# Redesigning a nanobody against a DUF4115 domain-containing protein

Target, a DUF4115 domain-containing protein from an Acidobacteriota bacterium: MSDVVAGPAQAAAVPSPDAAELTTIRRVWMRVLVDGERVLEREVPAETRVPLTAGKTIVVRTGDGGAVRFSIGGQDQGFLGREGEVVTRTFTVPTPAAR

Starting nanobody: QVQLQESGGGLVQAGGSLRLSCAASERSSSISAVGWFRQAPGREREFLAQINLLFDETYYAESVKDRTTISRDNAKNTVYLEMNNLNADDTGIYFCAAGISFGGRKERHYKYWGQGTQVTVSS

The two are predicted to dock like this:
Amino acid sequence: MSDVVAGPAQAAAVPSPDAAELTTIRRVWMRVLVDGERVLEREVPAETRVPLTAGKTIVVRTGDGGAVRFSIGGQDQGFLGREGEVVTRTFTVPTPAAR
Amino acid sequence: QVQLQESGGGLVQAGGSLRLSCAASERSSSISAVGWFRQAPGREREFLAQINLLFDETYYAESVKDRTTISRDNAKNTVYLEMNNLNADDTGIYFCAAGISFGGRKERHYKYWGQGTQVTVSS
């Protein structure tokens, strides 16, 4: 019996425009606001994935910009800043398609 | 698929306390947060509290933060809401909700919803 059942032929899933993810490469403090609301404020272990969903904005402040990688809508934004740099970044999420 | 069930509602006297439970039908590693909302008659549903299941961090609406506690018992797959010093404005339907990401505390950020439990505060 096959180990894999192929699904219908479809394009690879496209992340929602409001889907985002932070990924850490070192232990790092960060504060994350989603649509103006604080959803995380703590030291985050290395190699941690933090999934986020926002309707408008994501604001990330971190004590080590070179320890945090960010993507939104499937677009990699790279690291938030340089290693050891205290940074705040604001990302605007594209408006979702009409329902 | 996650099913959520609230319990612990009912009639409470003013000045009293409530303790609501939100039980999930399964333990799911995709659930990142659980929140509690309430809806008074004729008003929009309002956020009360959220617990982040990754880090056990809690967040509260400013209006209730001084008298509200959200907590969980991972062994029972249950999240609790406690609220003290109730008044008539606390009357409404209380909902638990679960989200698959840290999407903030708005309704659209929660994928799964319970059916709600009525809390009525009498004088």
């Amino acid at each position: 019996m096959s180990d894999v059942v192929a699904g219908p032929a479809q394009a690879a899933a496209v992340p929602s425009p409001d889907a985002a993810e932070l990924t850490t490469i070192r232990r790092v403090w960060m504060r994350v606001l989603v649509d103006g609301e604080r959803v995380l404020e703590r030291e985050v272990p290395a190699e941690t994935r933090v999934p986020l969903t926002a309707g408008k904005t994501i604001v990330v402040r971190t004590g080590d910009g070179g320890a945090v990688r960010f993507s939104i809508g499937g677009q990699d934004q790279g690291f938030l800043g340089r290693e050891g740099e205290v940074v705040t970044r604001t990302f605007t999420v594209p408006t979702p398609a009409a329902r | 698929q996650v099913q959520l069930q609230e319990s612990g509602g009912g009639l409470v006297q003013a000045g009293g306390s409530l303790r609501l439970s939100c039980a999930a039908s399964e333990r799911s590693s995709s659930i990142s947060a659980v929140g509690w909302f309430r809806q008074a008659p004729g008003r929009e549903r309002e956020f009360l509290a959220q617990i982040n299941l990754l880090f056990d961090e809690t967040y509260y609406a400013e209006s209730v933060k001084d008298r509200t506690t959200i907590s969980r018992d991972n062994a029972k797959n249950t999240v609790y809401l406690e609220m003290n010093n109730l008044n008539a404005d606390d009357t409404g339907i209380y909902f638990c909700a679960a989200g698959i990401s840290f999407g903030g505390r708005k309704e659209r950020h929660y994928k799964y919803w319970g059916q709600g439990t009525q809390v009525t505060v009498s004088s």

The site comprised two stretches of target strand, around Val39 and Val50, and their adjoining loops. It combined hydrophobic residues such as Leu40 and Val44 with charged Asp35, Glu37 and Arg42, and the nanobody met it with CDR2 and CDR3. All structures and binding outcomes here were predicted computationally rather than measured.

Residues are numbered sequentially along each chain, not by an antibody scheme. Every replacement was made in the nanobody, starting from the baseline, meaning the best design so far.

Design 1. Phe55→Tyr + Ser101→Gln scored far below the starting baseline. Phe55 in CDR2 had rested against target Leu40, Arg42, Val44 and Pro45, while Ser101 in CDR3 had fitted against target Pro51 and Leu52 and hydrogen-bonded to Thr53. No reliable complex emerged to show which replacement mattered.

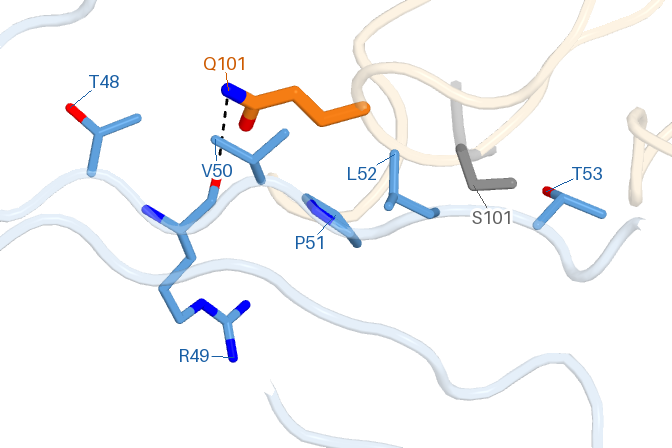
Ser101→Gln beside target Pro51, Leu52 and Thr53, with the old side chain gray, the new one orange and target residues blue. Dashes in these pictures mark polar contacts in a single prediction; the description keeps to bonds found in a majority of the models.

Design 2. With Tyr59→Leu + Ser101→Ile, the modelled interface deteriorated sharply. Tyr59 in CDR2 had touched target Val39 and hydrogen-bonded to its backbone, a bond that leucine's side chain cannot make. Branched isoleucine may also have crowded serine's niche, although the nanobody's placement was uncertain.

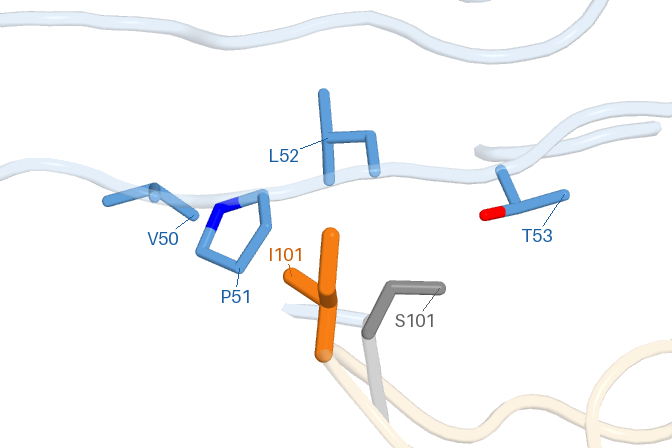
Ser101→Ile overlaid on the baseline pose, near target Pro51, Leu52 and Thr53.

Design 3. Ser101→Gly + Arg108→Leu scored far above the baseline, and both replacements were carried forward. Gly101 hydrogen-bonded to target Thr53 through its backbone, and the nanobody's Phe102 gained a backbone-to-backbone bond with the same residue. Leu108 only grazed the target, giving up arginine's salt bridge to target Asp35, while the nanobody's His109 settled against that aspartate. Removing serine's side chain plausibly let the backbones pair more closely, but neither replacement was tested alone.

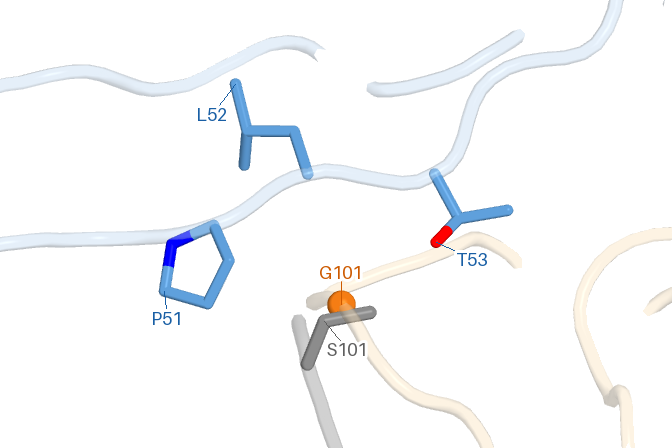
Ser101→Gly beside target Pro51, Leu52 and Thr53.

Design 4. Gly101→Trp + Arg105→Tyr fell far below the new baseline. Arg105 had lain against target Glu37, bonding to it through its own backbone, and had also bonded to the backbone of target Arg38. Two bulky rings may have disturbed this closely fitted loop, but no dependable structure confirmed it.

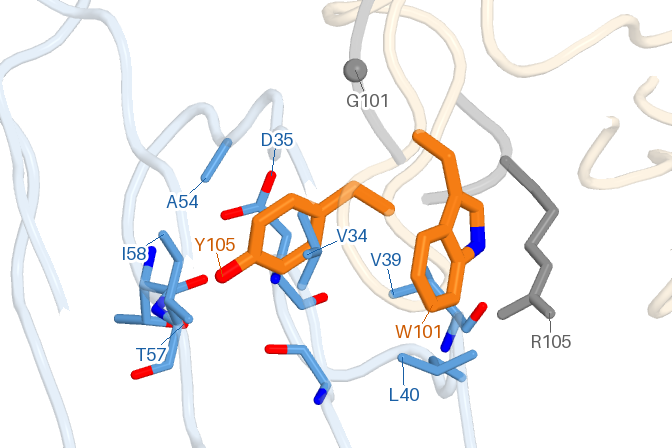
Gly101→Trp + Arg105→Tyr overlaid on the baseline pose, near target Val34, Asp35 and Val39.

Design 5. After Gly101→Tyr + His109→Phe, the modelled interface deteriorated severely. His109 had hydrogen-bonded to target Asp35, and phenylalanine offers a ring without the nitrogens for that bond. Tyrosine added bulk where Gly101 had met target Thr53. The new contacts remained unresolved.

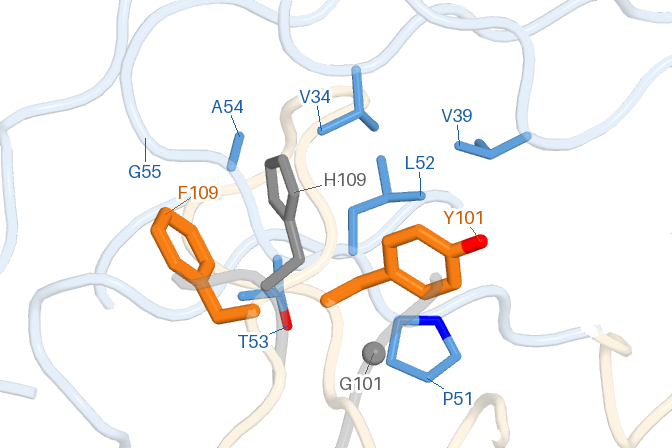
Gly101→Tyr + His109→Phe on the baseline pose, near target Val34, Thr53 and Ala54.

Design 6. Gly101→Leu + Leu108→Arg scored far below the baseline, with no convincing placement. Because it restored Arg108, this design differed from the starting nanobody only by leucine at 101, suggesting that a large side chain fitted poorly beside target Thr53.

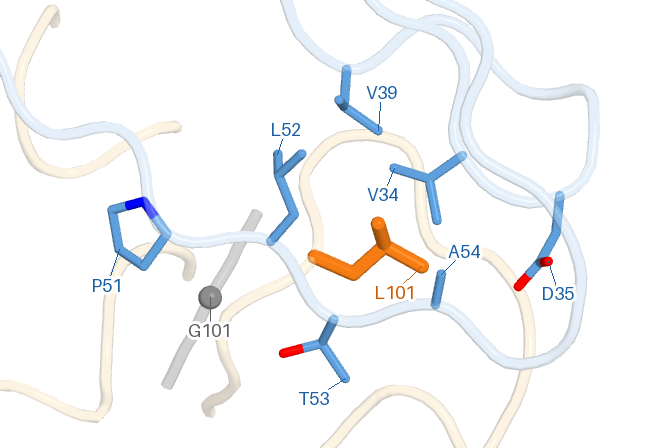
Gly101→Leu on the baseline pose, near target Pro51, Leu52 and Thr53.

Design 7. Tyr59→Gly + Gly103→Tyr made the modelled interface deteriorate greatly. The first replacement removed the side chain that had bonded to target Val39. The second put a large ring where Gly103 had just brushed target Val34, Val39 and Thr53. Either could explain why no clear binding mode emerged.

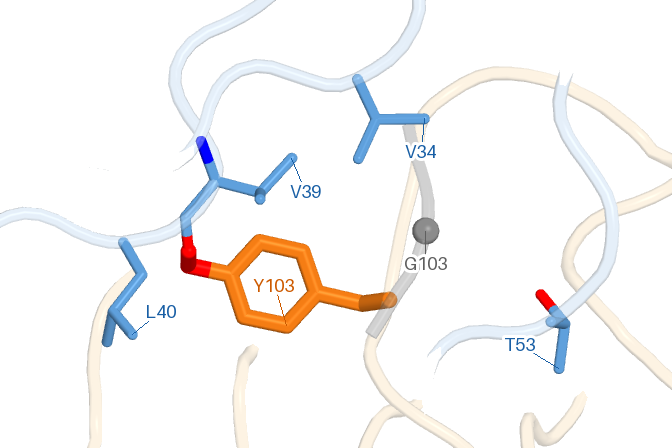
Gly103→Tyr beside target Val34, Val39 and Thr53.

Design 8. Ile100→Gly + Gly101→Leu came in far below the baseline. Ile100 had made only glancing contact with target Pro51 and Thr53. The complex was too uncertain to interpret, but a glycine one position earlier apparently could not stand in for Gly101.

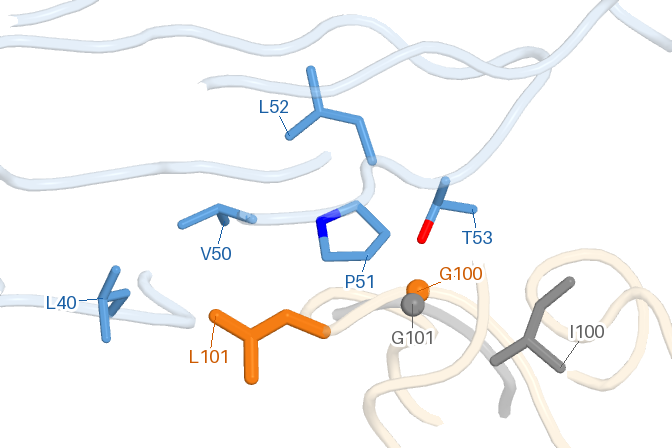
Ile100→Gly + Gly101→Leu beside target Pro51, Leu52 and Thr53.

Design 9. With Ser29→Asn + Tyr59→Trp, the modelled interface improved, and this design became the baseline. Trp59 traded tyrosine's hydrogen bond for packing against target Arg38 and Val39, whose nonpolar portions suit a broad indole ring. Position 29 in CDR1 made no consistent target contact before or after, so tryptophan was the likelier contributor, though its effect was not isolated.

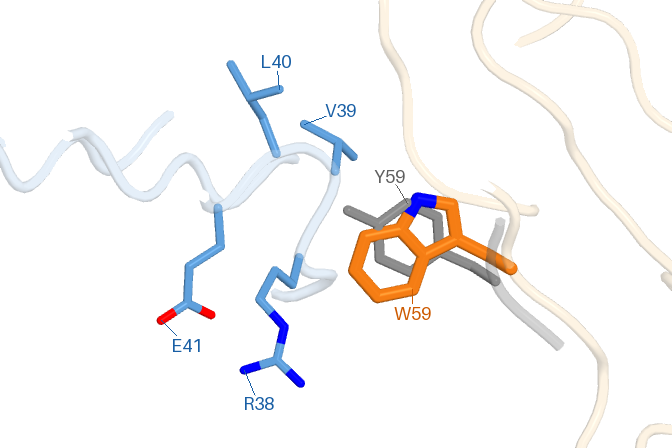
Tyr59→Trp beside target Arg38 and Val39.

Design 10. Phe102→Leu + Gly103→Lys scored far below this baseline. Leu102 kept phenylalanine's backbone bonds and its contacts with target Val39, Leu40 and Val50, even adding Leu52, while Lys103 hardly engaged the target. The losses lay elsewhere: Phe55 left target Pro45, Gly101 lost its bond to target Thr53, and Lys106 lost a salt bridge to target Glu37. A locally acceptable fit may thus have shifted the wider interface.

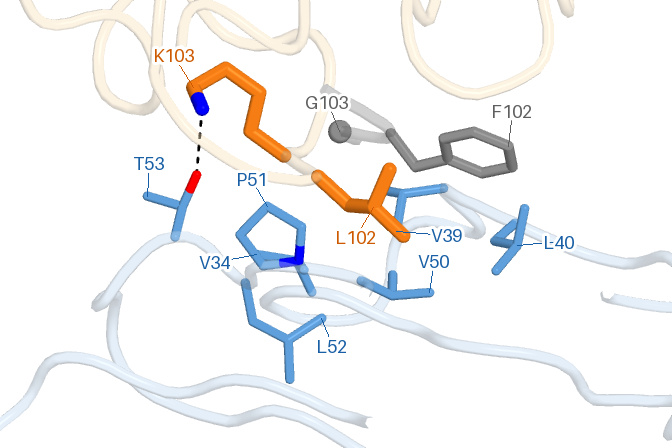
Phe102→Leu + Gly103→Lys beside target Val39, Leu40, Val50 and Thr53.

Design 11. Phe55→Pro + Ile100→Val caused a steep deterioration of the modelled interface, leaving no trustworthy pose. Proline restricts the backbone and lacks the reach of Phe55 across target Leu40, Arg42, Val44 and Pro45. That probably mattered more than trimming the lightly engaged Ile100.

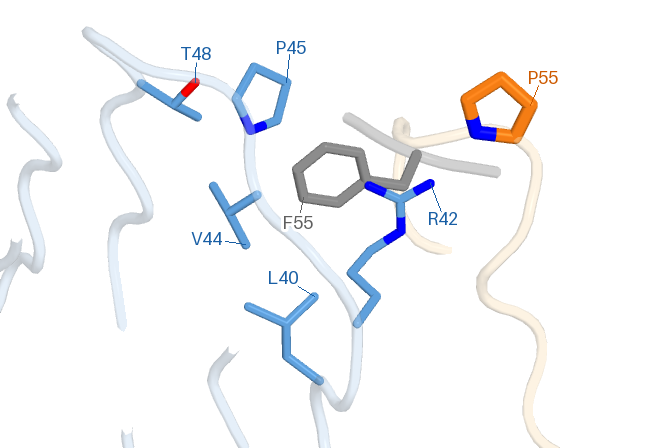
Phe55→Pro overlaid on the baseline pose, near target Leu40, Arg42 and Val44.

Design 12. Gly101→Thr + Lys106→His scored far below the baseline. Threonine added a branch beside target Thr53, and histidine, shorter than lysine and mostly neutral, was unlikely to preserve the salt bridge to target Glu37. Without a reliable complex, both explanations remained inferences.

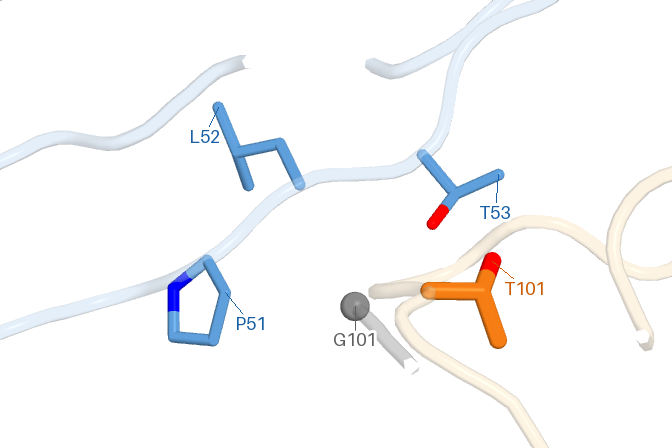
Gly101→Thr on the baseline pose, near target Pro51, Leu52 and Thr53.

Design 13. Under Ile100→Ser + Gly103→Val, the modelled interface deteriorated markedly. Ser100 stayed as peripheral as isoleucine, and Val103 gained packing against target Thr53. However, Arg105 and His109 no longer nestled against target Glu37 and Asp35, respectively, suggesting that the rest of CDR3 had been displaced.

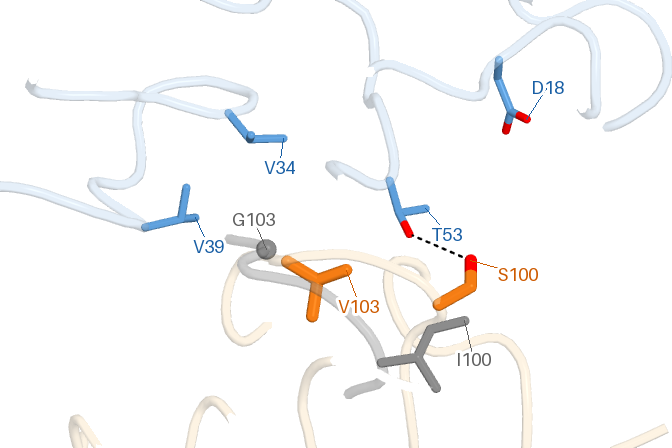
Ile100→Ser + Gly103→Val beside target Val34, Val39 and Thr53.

Design 14. Phe55→Leu + Phe102→Tyr landed far below the baseline. Tyr102 retained phenylalanine's contacts but brought a hydroxyl into hydrophobic surroundings. Leu55 lost target Leu40 and formed a backbone bond to target Arg42, whose salt bridge with the nanobody's Glu57 disappeared. New contacts from the nanobody's Asn52, Leu54 and Glu57 evidently did not compensate.

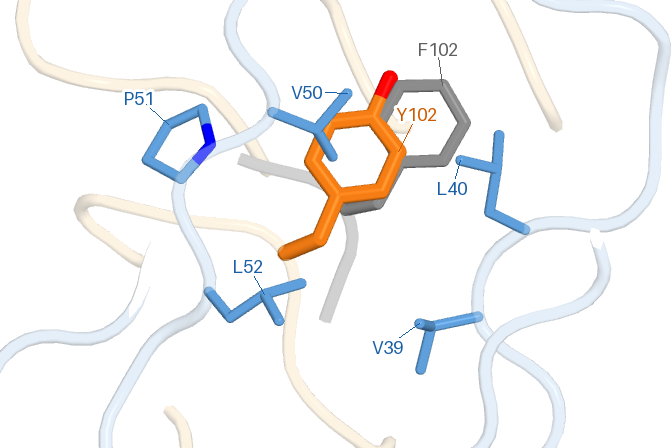
Phe102→Tyr beside target Val39, Leu40 and Val50.

Design 15. For Phe102→Met + His109→Arg, the score was far below the baseline. Flexible methionine may have filled the space by target Val39, Leu40 and Val50 less well than a flat ring. Arginine could in principle pair with target Asp35, but it is longer than histidine, and no dependable pose showed such a pairing.

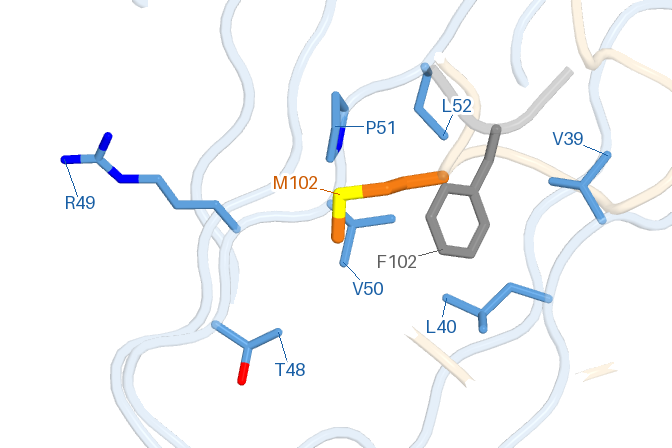
Phe102→Met overlaid on the baseline pose, near target Val39, Leu40 and Val50.

Design 16. With Phe55→Trp + Ile100→His, the modelled interface deteriorated drastically. Tryptophan may have been too large for the patch around target Leu40 and Val44, while histidine brought a polar ring near target Pro51. The prediction was too uncertain to separate these effects.

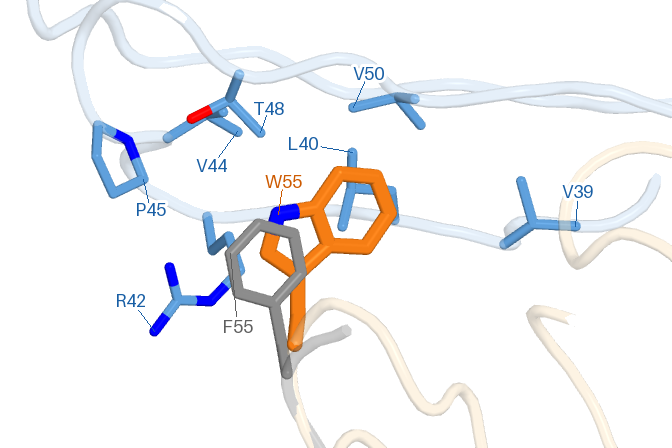
Phe55→Trp on the baseline pose, near target Leu40, Arg42, Val44 and Pro45.

Design 17. Ser32→Thr + Lys106→Pro scored far below the baseline and could not be placed reliably. Ser32 in CDR1 had only skimmed target Pro51. Proline removed the charge that had paired with target Glu37 and may also have bent CDR3.

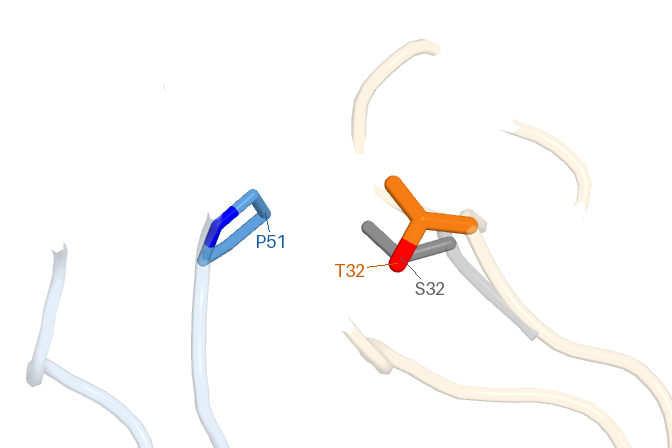
Ser32→Thr overlaid on the baseline pose, near target Pro51.

Design 18. Leu54→Asn + Trp59→Lys led to a large deterioration of the modelled interface. Leu54 had lightly touched target Thr48, Arg49 and Val50. Lysine replaced the ring lying against target Arg38 and Val39 with a charge that the arginine might repel, though the resulting arrangement was unclear.

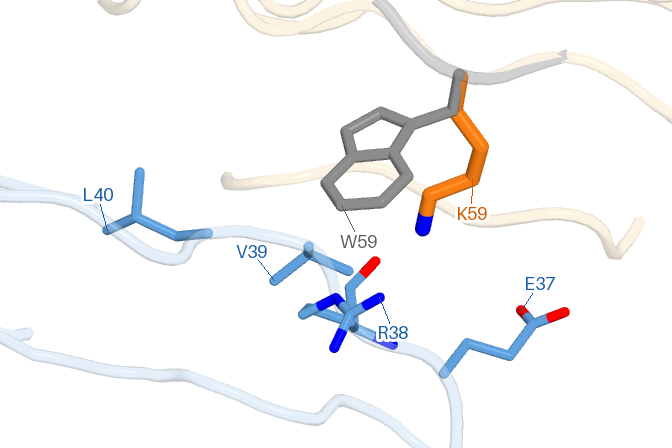
Trp59→Lys on the baseline pose, near target Glu37, Arg38 and Val39.

Design 19. Leu54→Val + Phe55→Tyr scored far below the baseline. The shorter Val54 made no lasting target contact, and Tyr55 kept target Leu40 and Arg42 but lost Val44 and Pro45. Its hydroxyl may have pushed the ring off part of that patch.

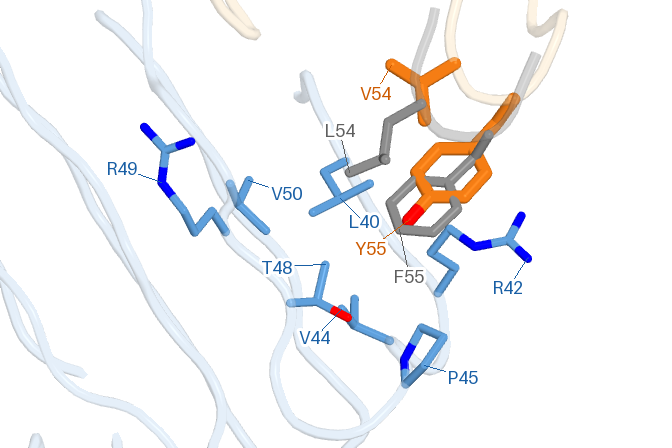
Leu54→Val + Phe55→Tyr beside target Leu40, Arg42, Val44 and Pro45.

Design 9 was the best overall, carrying Ser29→Asn + Tyr59→Trp + Ser101→Gly + Arg108→Leu. It scored far above the starting nanobody, although its interface was predicted with only moderate confidence.

Final nanobody: QVQLQESGGGLVQAGGSLRLSCAASERSNSISAVGWFRQAPGREREFLAQINLLFDETWYAESVKDRTTISRDNAKNTVYLEMNNLNADDTGIYFCAAGIGFGGRKELHYKYWGQGTQVTVSS

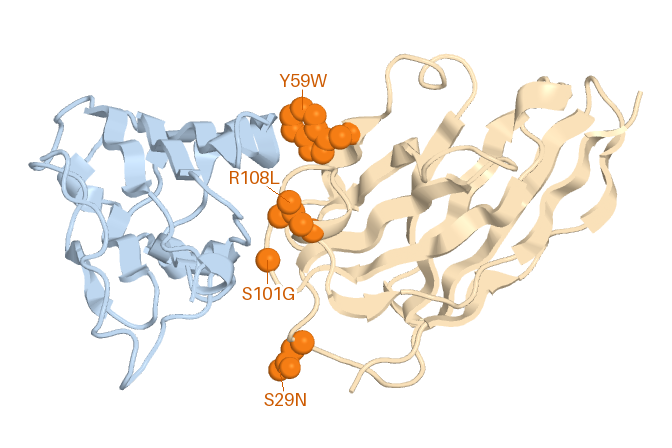
The final complex, with the target pale blue, the nanobody pale orange and side chains that differ from the start as orange spheres.

Against this target, the predictions favored three aromatic side chains on the binder: Phe55 across target Leu40, Arg42, Val44 and Pro45, Trp59 against target Arg38 and Val39, and Phe102 on target Val39, Leu40 and Val50. They also favored glycines on both sides of Phe102, probably because these let CDR3 pair its backbone with target Pro51 and Thr53. Polar partners completed the interface, with Glu57 meeting target Arg42, Arg105 and Lys106 meeting target Glu37, and His109 meeting target Asp35. The salt bridge from binder position 108 was dispensable.

On the binder, the predictions disfavored anything larger than serine at 101, added bulk at 103, nonaromatic residues at 59, loss of the polar partners at 105, 106 and 109, and even close relatives of phenylalanine at 55 and 102. Because replacements came in pairs, these preferences are best supported where they recurred, above all in keeping position 101 small.